# Mutating a minibinder against a Clostridium ADP-ribosylglycohydrolase family protein

The target is an ADP-ribosylglycohydrolase family protein from Clostridium, and the binder is a 70-residue minibinder. All structures and binding outcomes here are computed, not measured.

Target sequence: MNRIMNSIKMGALCDALGEPLEFKTNNFDNVTYDDYEITDDTQMTLFVMEGLTQGNVKKALLEWYCTQSYGNDIKNPMCWFYKDARMHKQMAPGLTCLSSLEELYYNNEREENDSKGNGALIRSAPYGMLNCDSVEAYEKAYKDSLITHDHYYSAVSSGIFAYMINIILRENITIEEATKRGIEYLKEIENTEEIIKLLESALYLSNNLDKNPYDALGEGWVAEECLAIAVYSALFYEKTKDLNKAIKLAIHHKGDSDSTGAVFGNLVGLFVNEVNEKTNCDDIIVRVVNDFCEKFKILA

Starting binder: MTERERDRREEIRNRILRVLFLFRRVLEAARRGRPDGDDVRRLFRRVQRAAEFYREHFPDDGDDDFLRLF

Predicted complex (target, then binder):
Amino acid sequence: MNRIMNSIKMGALCDALGEPLEFKTNNFDNVTYDDYEITDDTQMTLFVMEGLTQGNVKKALLEWYCTQSYGNDIKNPMCWFYKDARMHKQMAPGLTCLSSLEELYYNNEREENDSKGNGALIRSAPYGMLNCDSVEAYEKAYKDSLITHDHYYSAVSSGIFAYMINIILRENITIEEATKRGIEYLKEIENTEEIIKLLESALYLSNNLDKNPYDALGEGWVAEECLAIAVYSALFYEKTKDLNKAIKLAIHHKGDSDSTGAVFGNLVGLFVNEVNEKTNCDDIIVRVVNDFCEKFKILA
Amino acid sequence: MTERERDRREEIRNRILRVLFLFRRVLEAARRGRPDGDDVRRLFRRVQRAAEFYREHFPDDGDDDFLRLF
């Protein structure tokens, strides 16, 4: 069982499952899937993962920016999948990611922003998969967020997500234990109380399933709420083993469903035996993950 | 309005702007060649959903406020 492979595949699948729900406010079961088409969430995750393999994530993100802009083509790209048409498909990526990377591309520097969006969190799972300790995983994901997003909560949410993935993989612990340990780590870090509160609410709600989780956890437009919804849904899966219901909890809401889906899929995928449904980029995912694991000497 | 509610509304507005920005870029690209018909149809459906979503989440705004996003 390759836990990293299943995490990336499940994240991609739930990204795709959430995409048609964008701007939907009711009747969430009324969706027809012709195929499972990934969005910018999965595109950026793959570019980050390849960037880690090649040793330059900032360059990988700039290459992703070029796939999302007309008239910018890279002659000798670092990322092997750069010229694949599926990476050039524009799915309305976050304005903060686009503007930050555009400024970096043209000016080699950018204006400070205060964006609280989830665009850095959704790409951060690969940092938890590195052959490093959990604090190092936290710090690397935190720094990745700062490439595009300056708000502290974006960086902390990205960091703690990678931290949780890292201890799950290195210590083979449950989502509940990883969440509790993540909260304890955040208590050592200044100004994290609101993120701790959301993660504690996710734990509480996972034991009180008669309550509407979104009243407390939000709609996932901001990074820490996206993480909390994903963690809650993953805890539901852990307790019930009902994957279909857990997916619905992650994406059947009025908020940012492809983002909460992607983050949820990265977590729950660490625990599934296989991902049976294939997205439109499954072949790219398989190669990117295999190259990453070979580079960092990670056994399948 | 709480800080969390203000943050949520700002990110919703940014998401709608993302869709409108993409629409503008597709139109600009069409001057050099035709875009994929399936992509255009999917984009129009997303714009329709975004307009309905805007009306629901910003009910005190009028049509002029939405049109200013364009």

The target's site is built largely from loops. It offers aromatic side chains (Phe23, Tyr70, Trp221), acids (Glu19, Glu22, Glu219, Glu225, Asp256) and lysines (Lys89, Lys116, Lys254), which the binder approaches with two helices.

Each mutant is made from the baseline, the best design so far, and compared with it. Residues below belong to the binder unless marked as the target's.

1. E3R/R8Q/R32N has diminished predicted affinity versus the starting baseline. All three sit in helix 1, where Arg8 lies against target Glu219 and Trp221, Glu3 grazes target Lys116, and Arg32 has no stable partner. The mutant cannot be placed reliably, so its contacts cannot explain the loss. It is dropped.

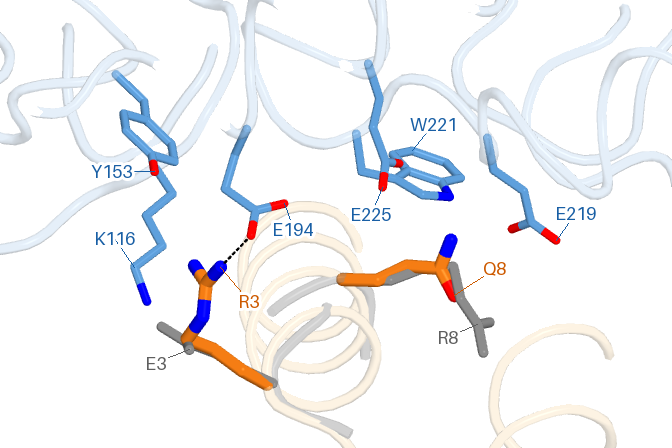
R8Q and E3R near target Lys116, Glu219 and Trp221, with old side chains gray, new ones orange and target residues blue. Only one of the repeated predictions is pictured each time, with dashes for its possible hydrogen bonds; some don't hold up in repeat predictions, and the text doesn't count them.

2. Following V19T/L22E/R25Y, predicted binding is about the same. In helix 1, Thr19 loosens valine's contact with target Phe23, while Glu22 adds hydrogen bonds to the target backbone at Met91 and Ala92. Tyr25 stays against target Tyr70 but loses arginine's bond to the backbone of target Gln68. Gains and losses may cancel, and the baseline stands.

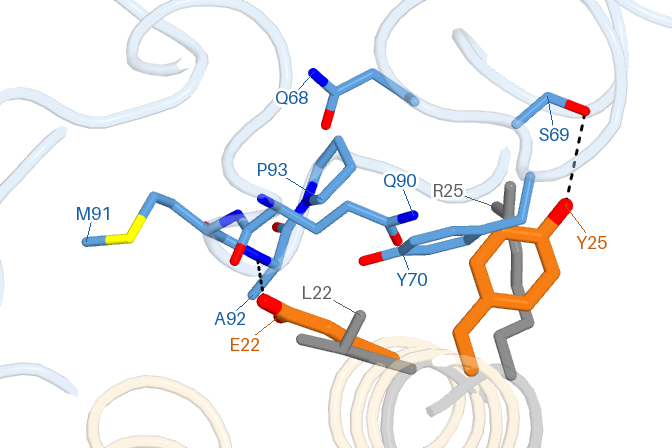
R25Y and L22E with target Gln68, Tyr70, Gln90, Met91 and Ala92.

3. The model says L17V strengthens the interface. Leu17 in helix 1 only brushes target Leu95, and valine makes no lasting contact. Elsewhere, Glu10 no longer sits near the like-charged target Asp114, which may help, but the contacts at position 17 do not explain the gain. L17V is carried forward.

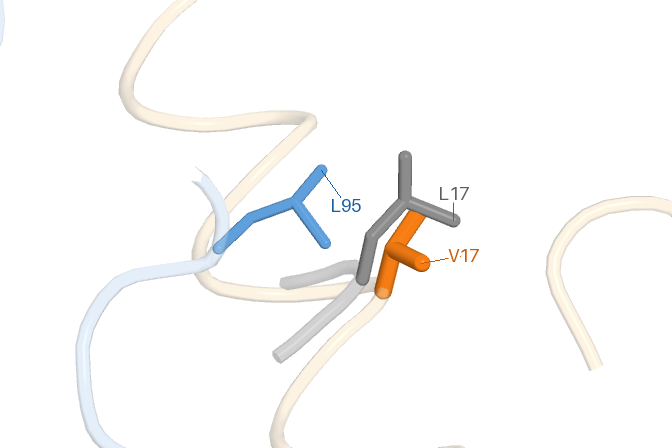
L17V with target Leu95.

4. I12R/D39Q/R46F versus the baseline: far weaker in prediction, with no reliable pose. In the baseline, Ile12 in helix 1 rests on target Trp221, while Asp39 and Arg46 in helix 2 form salt bridges with target Lys89 and Glu22, respectively. Removing both charges while putting a new one at a hydrophobic contact could hurt in several ways. The mutant is discarded.

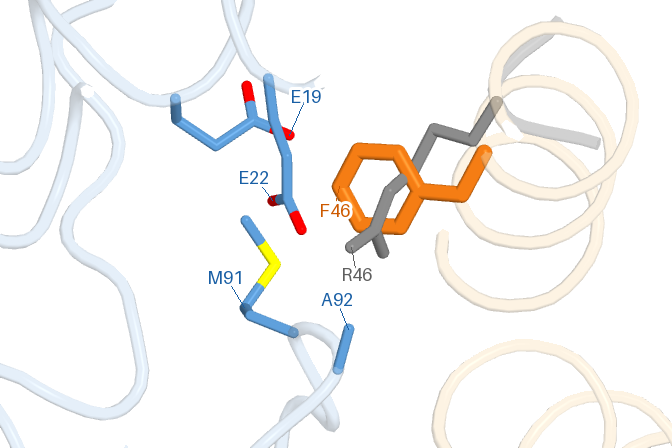
R46F with target Glu19, Glu22, Met91 and Ala92.

5. The modelled complex bearing R15K/I16V/R32A is likely looser than the baseline's. In helix 1, Lys15 keeps arginine's salt bridges to target Glu22 and Asp256, Val16 still meets target Phe23, and position 32 remains out of contact. These unchanged contacts leave the loss unexplained, and the baseline stays.

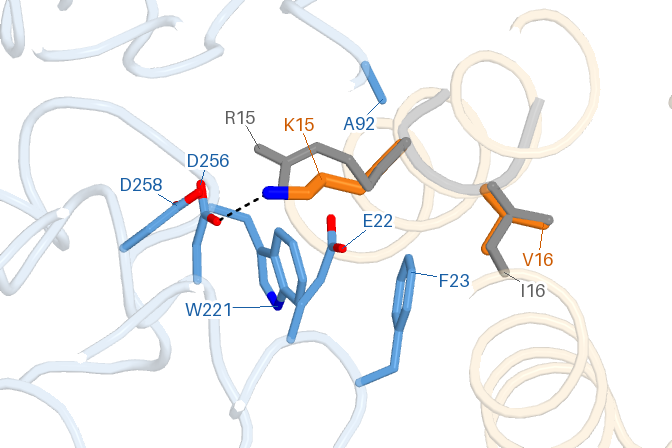
R15K and I16V with target Glu22, Phe23, Trp221 and Asp256.

6. I12A/I16V/R46K has improved predicted affinity over the baseline. The smaller Ala12 and Val16 still touch target Trp221 and Phe23, respectively. Lys46 gives up arginine's hydrogen bond to the backbone of target Met91, but pairs with target Glu19 as well as Glu22 and lies against target Phe23. An amine reaching two acids plausibly helps, although no mutation is isolated. All three are carried forward.

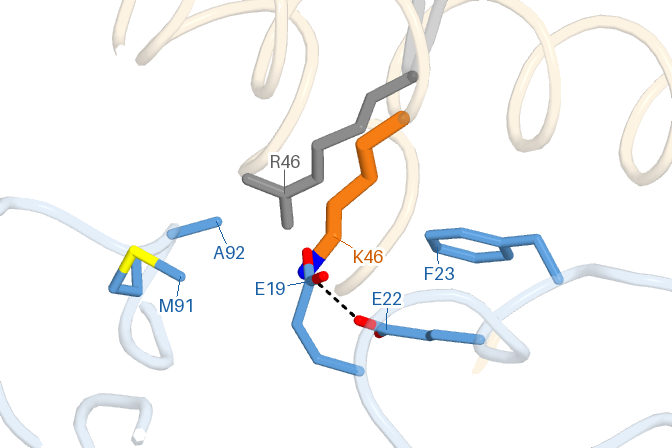
R46K with target Glu19, Glu22, Phe23 and Met91.

7. Following F53S, predicted binding is greatly reduced. Phe53 in helix 2 nestles against target Phe23 and Trp221, and with serine there the binder has no dependable pose. A small polar side chain probably cannot cover these two rings. Phe53 stays.

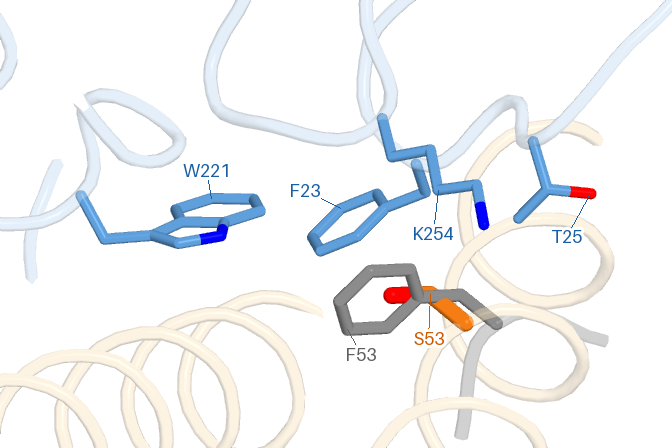
F53S with target Phe23, Thr25 and Trp221.

8. The model says F53Y leaves the interface about as strong. Tyrosine preserves the packing against target Phe23 and Trp221 and adds hydrogen bonds to target Glu219 and Trp221. The ring seems to be what matters, and the new bonds may only repay the cost of taking a hydroxyl out of water. The baseline is unchanged.

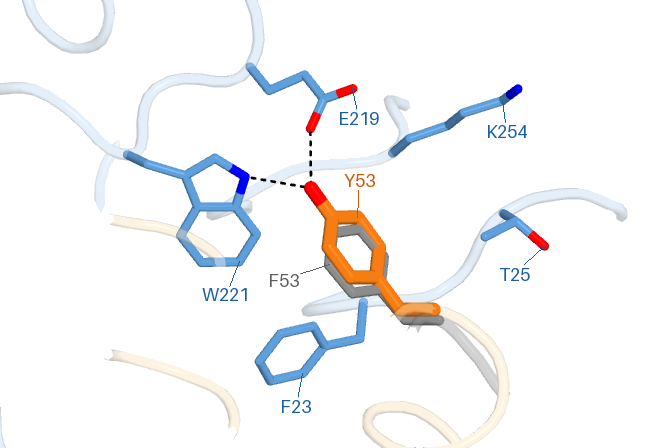
F53Y with target Phe23, Glu219 and Trp221.

9. R15K/V19A versus the baseline: predicted weaker. Lys15 keeps the salt bridge to target Glu22 and adds one to target Asp256, but lacks arginine's backbone hydrogen bond to target Ala92. Ala19 scarcely reaches target Phe23, where valine fits snugly. Either loss could matter, and neither mutation is kept.

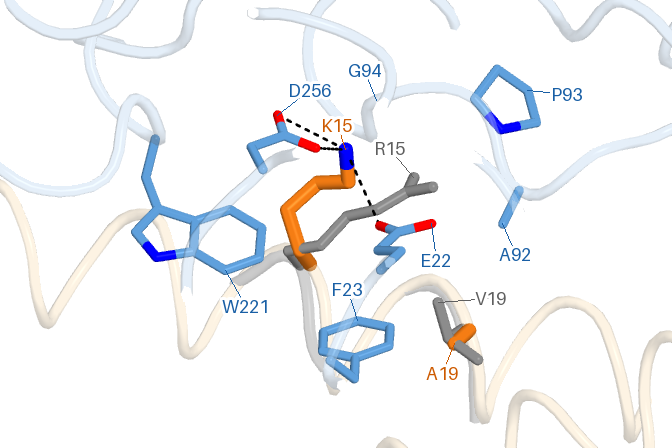
R15K and V19A with target Glu22, Phe23, Ala92 and Asp256.

10. The complex bearing R4M/E11H/V26A is expected to be about as tight as the baseline's. Along helix 1, Met4 loses arginine's bonds to target Ala216 and Glu225, and His11 retains only target Trp221 among glutamate's partners. Ala26 settles against target Tyr70, and Arg18 gains a salt bridge to target Glu22, which may compensate. The baseline holds.

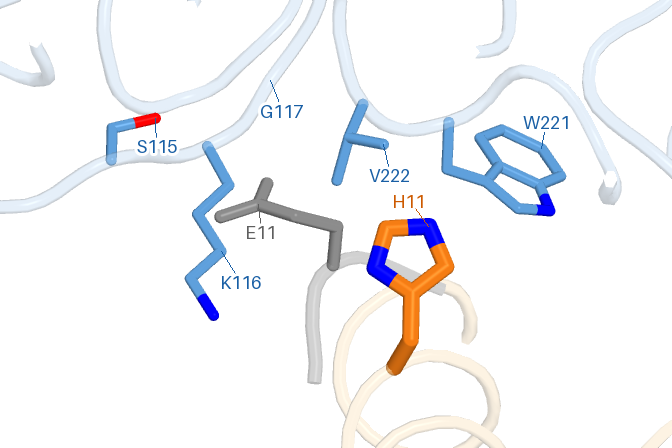
E11H with target Lys116, Gly117, Trp221 and Val222.

11. R8M has diminished predicted affinity versus the baseline. Methionine lies against target Glu219 and Trp221 but cannot replace arginine's salt bridge to target Glu225. This single mutation suggests that the acidic patch rewards positive charge more than extra nonpolar contact. Arg8 stays.

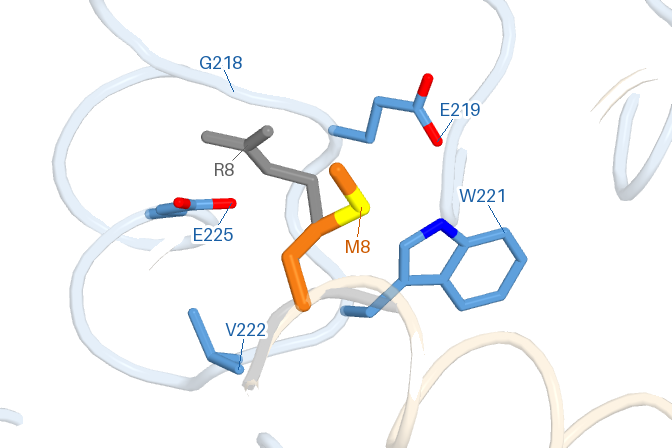
R8M with target Glu219, Trp221 and Glu225.

12. Following R15K/V26T/P35A, predicted binding is enhanced. Val26 and the loop residue Pro35 only skim target Tyr70, whereas Thr26 hydrogen-bonds to it and Ala35 presses against it. Lys15 pairs with target Asp256 instead of Glu22. Because R15K also appears in two weaker mutants, the closer hold on target Tyr70 is the likelier cause, though it is not isolated. All three join the baseline.

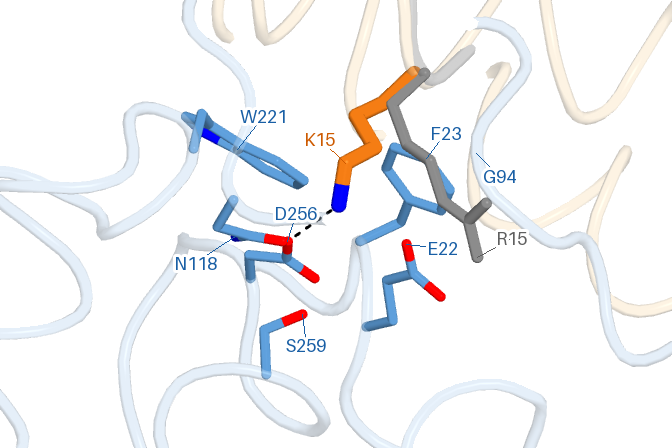
R15K with target Glu22, Phe23, Trp221 and Asp256.

13. The model says V19A/H57N weakens the interface severely. Ala19 loses valine's contact with target Phe23. In helix 2, His57 grazes target Glu219 and Lys254, while Asn57 grazes target Thr25. Arg4 and Asp7 also lose contacts, suggesting that the binder shifts beyond the mutated sites. The mutant is dropped.

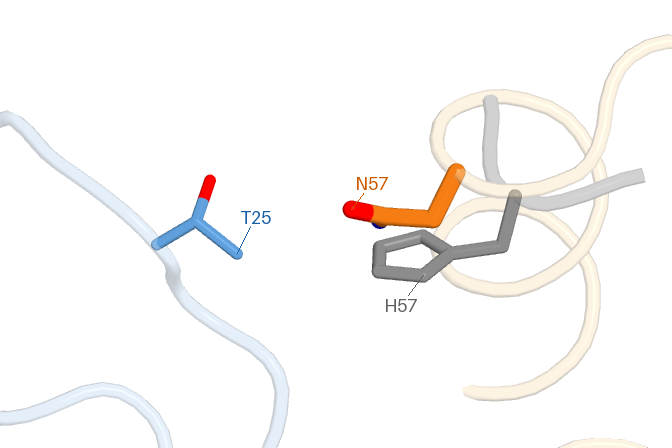
H57N with target Thr25, the old binder superimposed on the new pose.

14. V19A/R25P/R42A versus the baseline: predicted far weaker. Pro25 loses arginine's hydrogen bonds to target Gln68 and Gln90, and Ala42 in helix 2 loses contact with target Met91. Ala19 still meets target Phe23 here. Proline lacks a backbone NH and may distort helix 1, but its share of the damage is unknown. None is kept.

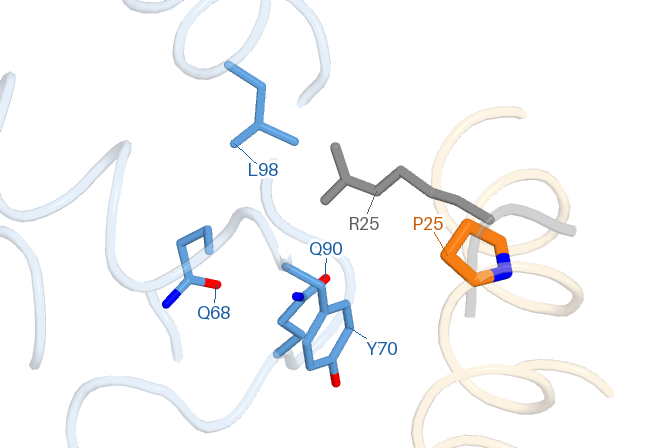
R25P with target Gln68, Tyr70 and Gln90.

15. The modelled complex bearing A30H/H57E is likely tighter than the baseline's. Glu57 turns histidine's glancing contact with target Lys254 into a salt bridge, while position 30 in helix 1 has no stable partner before or after. The charge pair is the natural explanation, although H57E is not tested alone. Both are carried forward.

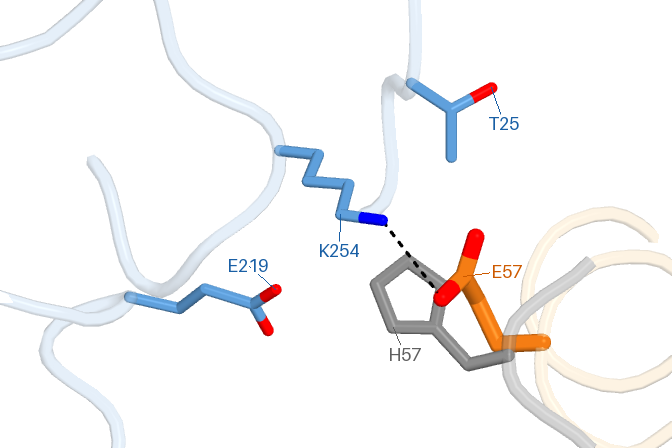
H57E with target Thr25, Glu219 and Lys254.

16. F53Y, made on this newer baseline, roughly retains predicted affinity. Tyrosine again covers target Phe23 and Trp221 and hydrogen-bonds to target Glu219 and Trp221, though phenylalanine's contact with target Thr25 goes. Either ring appears to serve, and Phe53 stays.

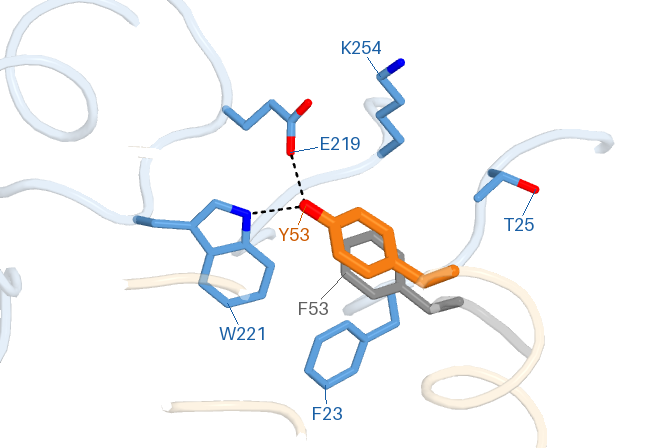
F53Y with target Phe23, Thr25, Glu219 and Trp221.

17. Following F21V/R25Q/D36S, predicted binding is essentially unaltered. Val21 in helix 1 loses phenylalanine's contact with target Leu95. Gln25 brushes target Tyr70, replacing an arginine that now has no steady partner, and loop position 36 stays out of contact. These positions seem to tolerate such mutations, and the baseline stands.

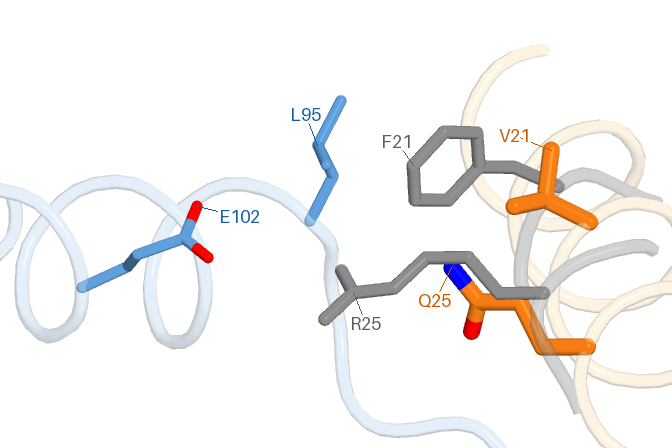
R25Q and F21V with target Leu95 and Glu102.

The best design is mutant 15, which carries I12A/R15K/I16V/L17V/V26T/A30H/P35A/R46K/H57E. It is predicted to bind far better than the start, with a confidently modelled interface.

Final binder: MTERERDRREEARNKVVRVLFLFRRTLEAHRRGRADGDDVRRLFRKVQRAAEFYREEFPDDGDDDFLRLF

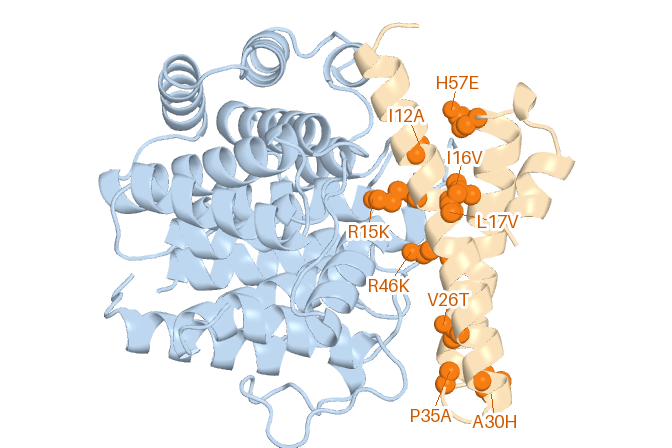
The final complex, with the target pale blue, the binder pale orange and side chains that differ from the start as orange spheres.

The predictions favor a binder that covers target Phe23 and Trp221 with an aromatic ring at position 53 and compact nonpolar side chains at 12, 16 and 19. Around that core they favor complementary charges: Arg8 for target Glu225, a basic residue at 15 for target Glu22 or Asp256, Lys46 for target Glu19 and Glu22, and Glu57 for target Lys254. Target Tyr70 appears well served by a small hydrogen-bonding residue at 26 and alanine at 35.

Single mutations argue against serine at 53 and methionine at 8. With less certainty, because they come in combinations, the predictions also disfavor alanine at 19, proline within helix 1, and arginine at 12 together with loss of the charges at 39 and 46.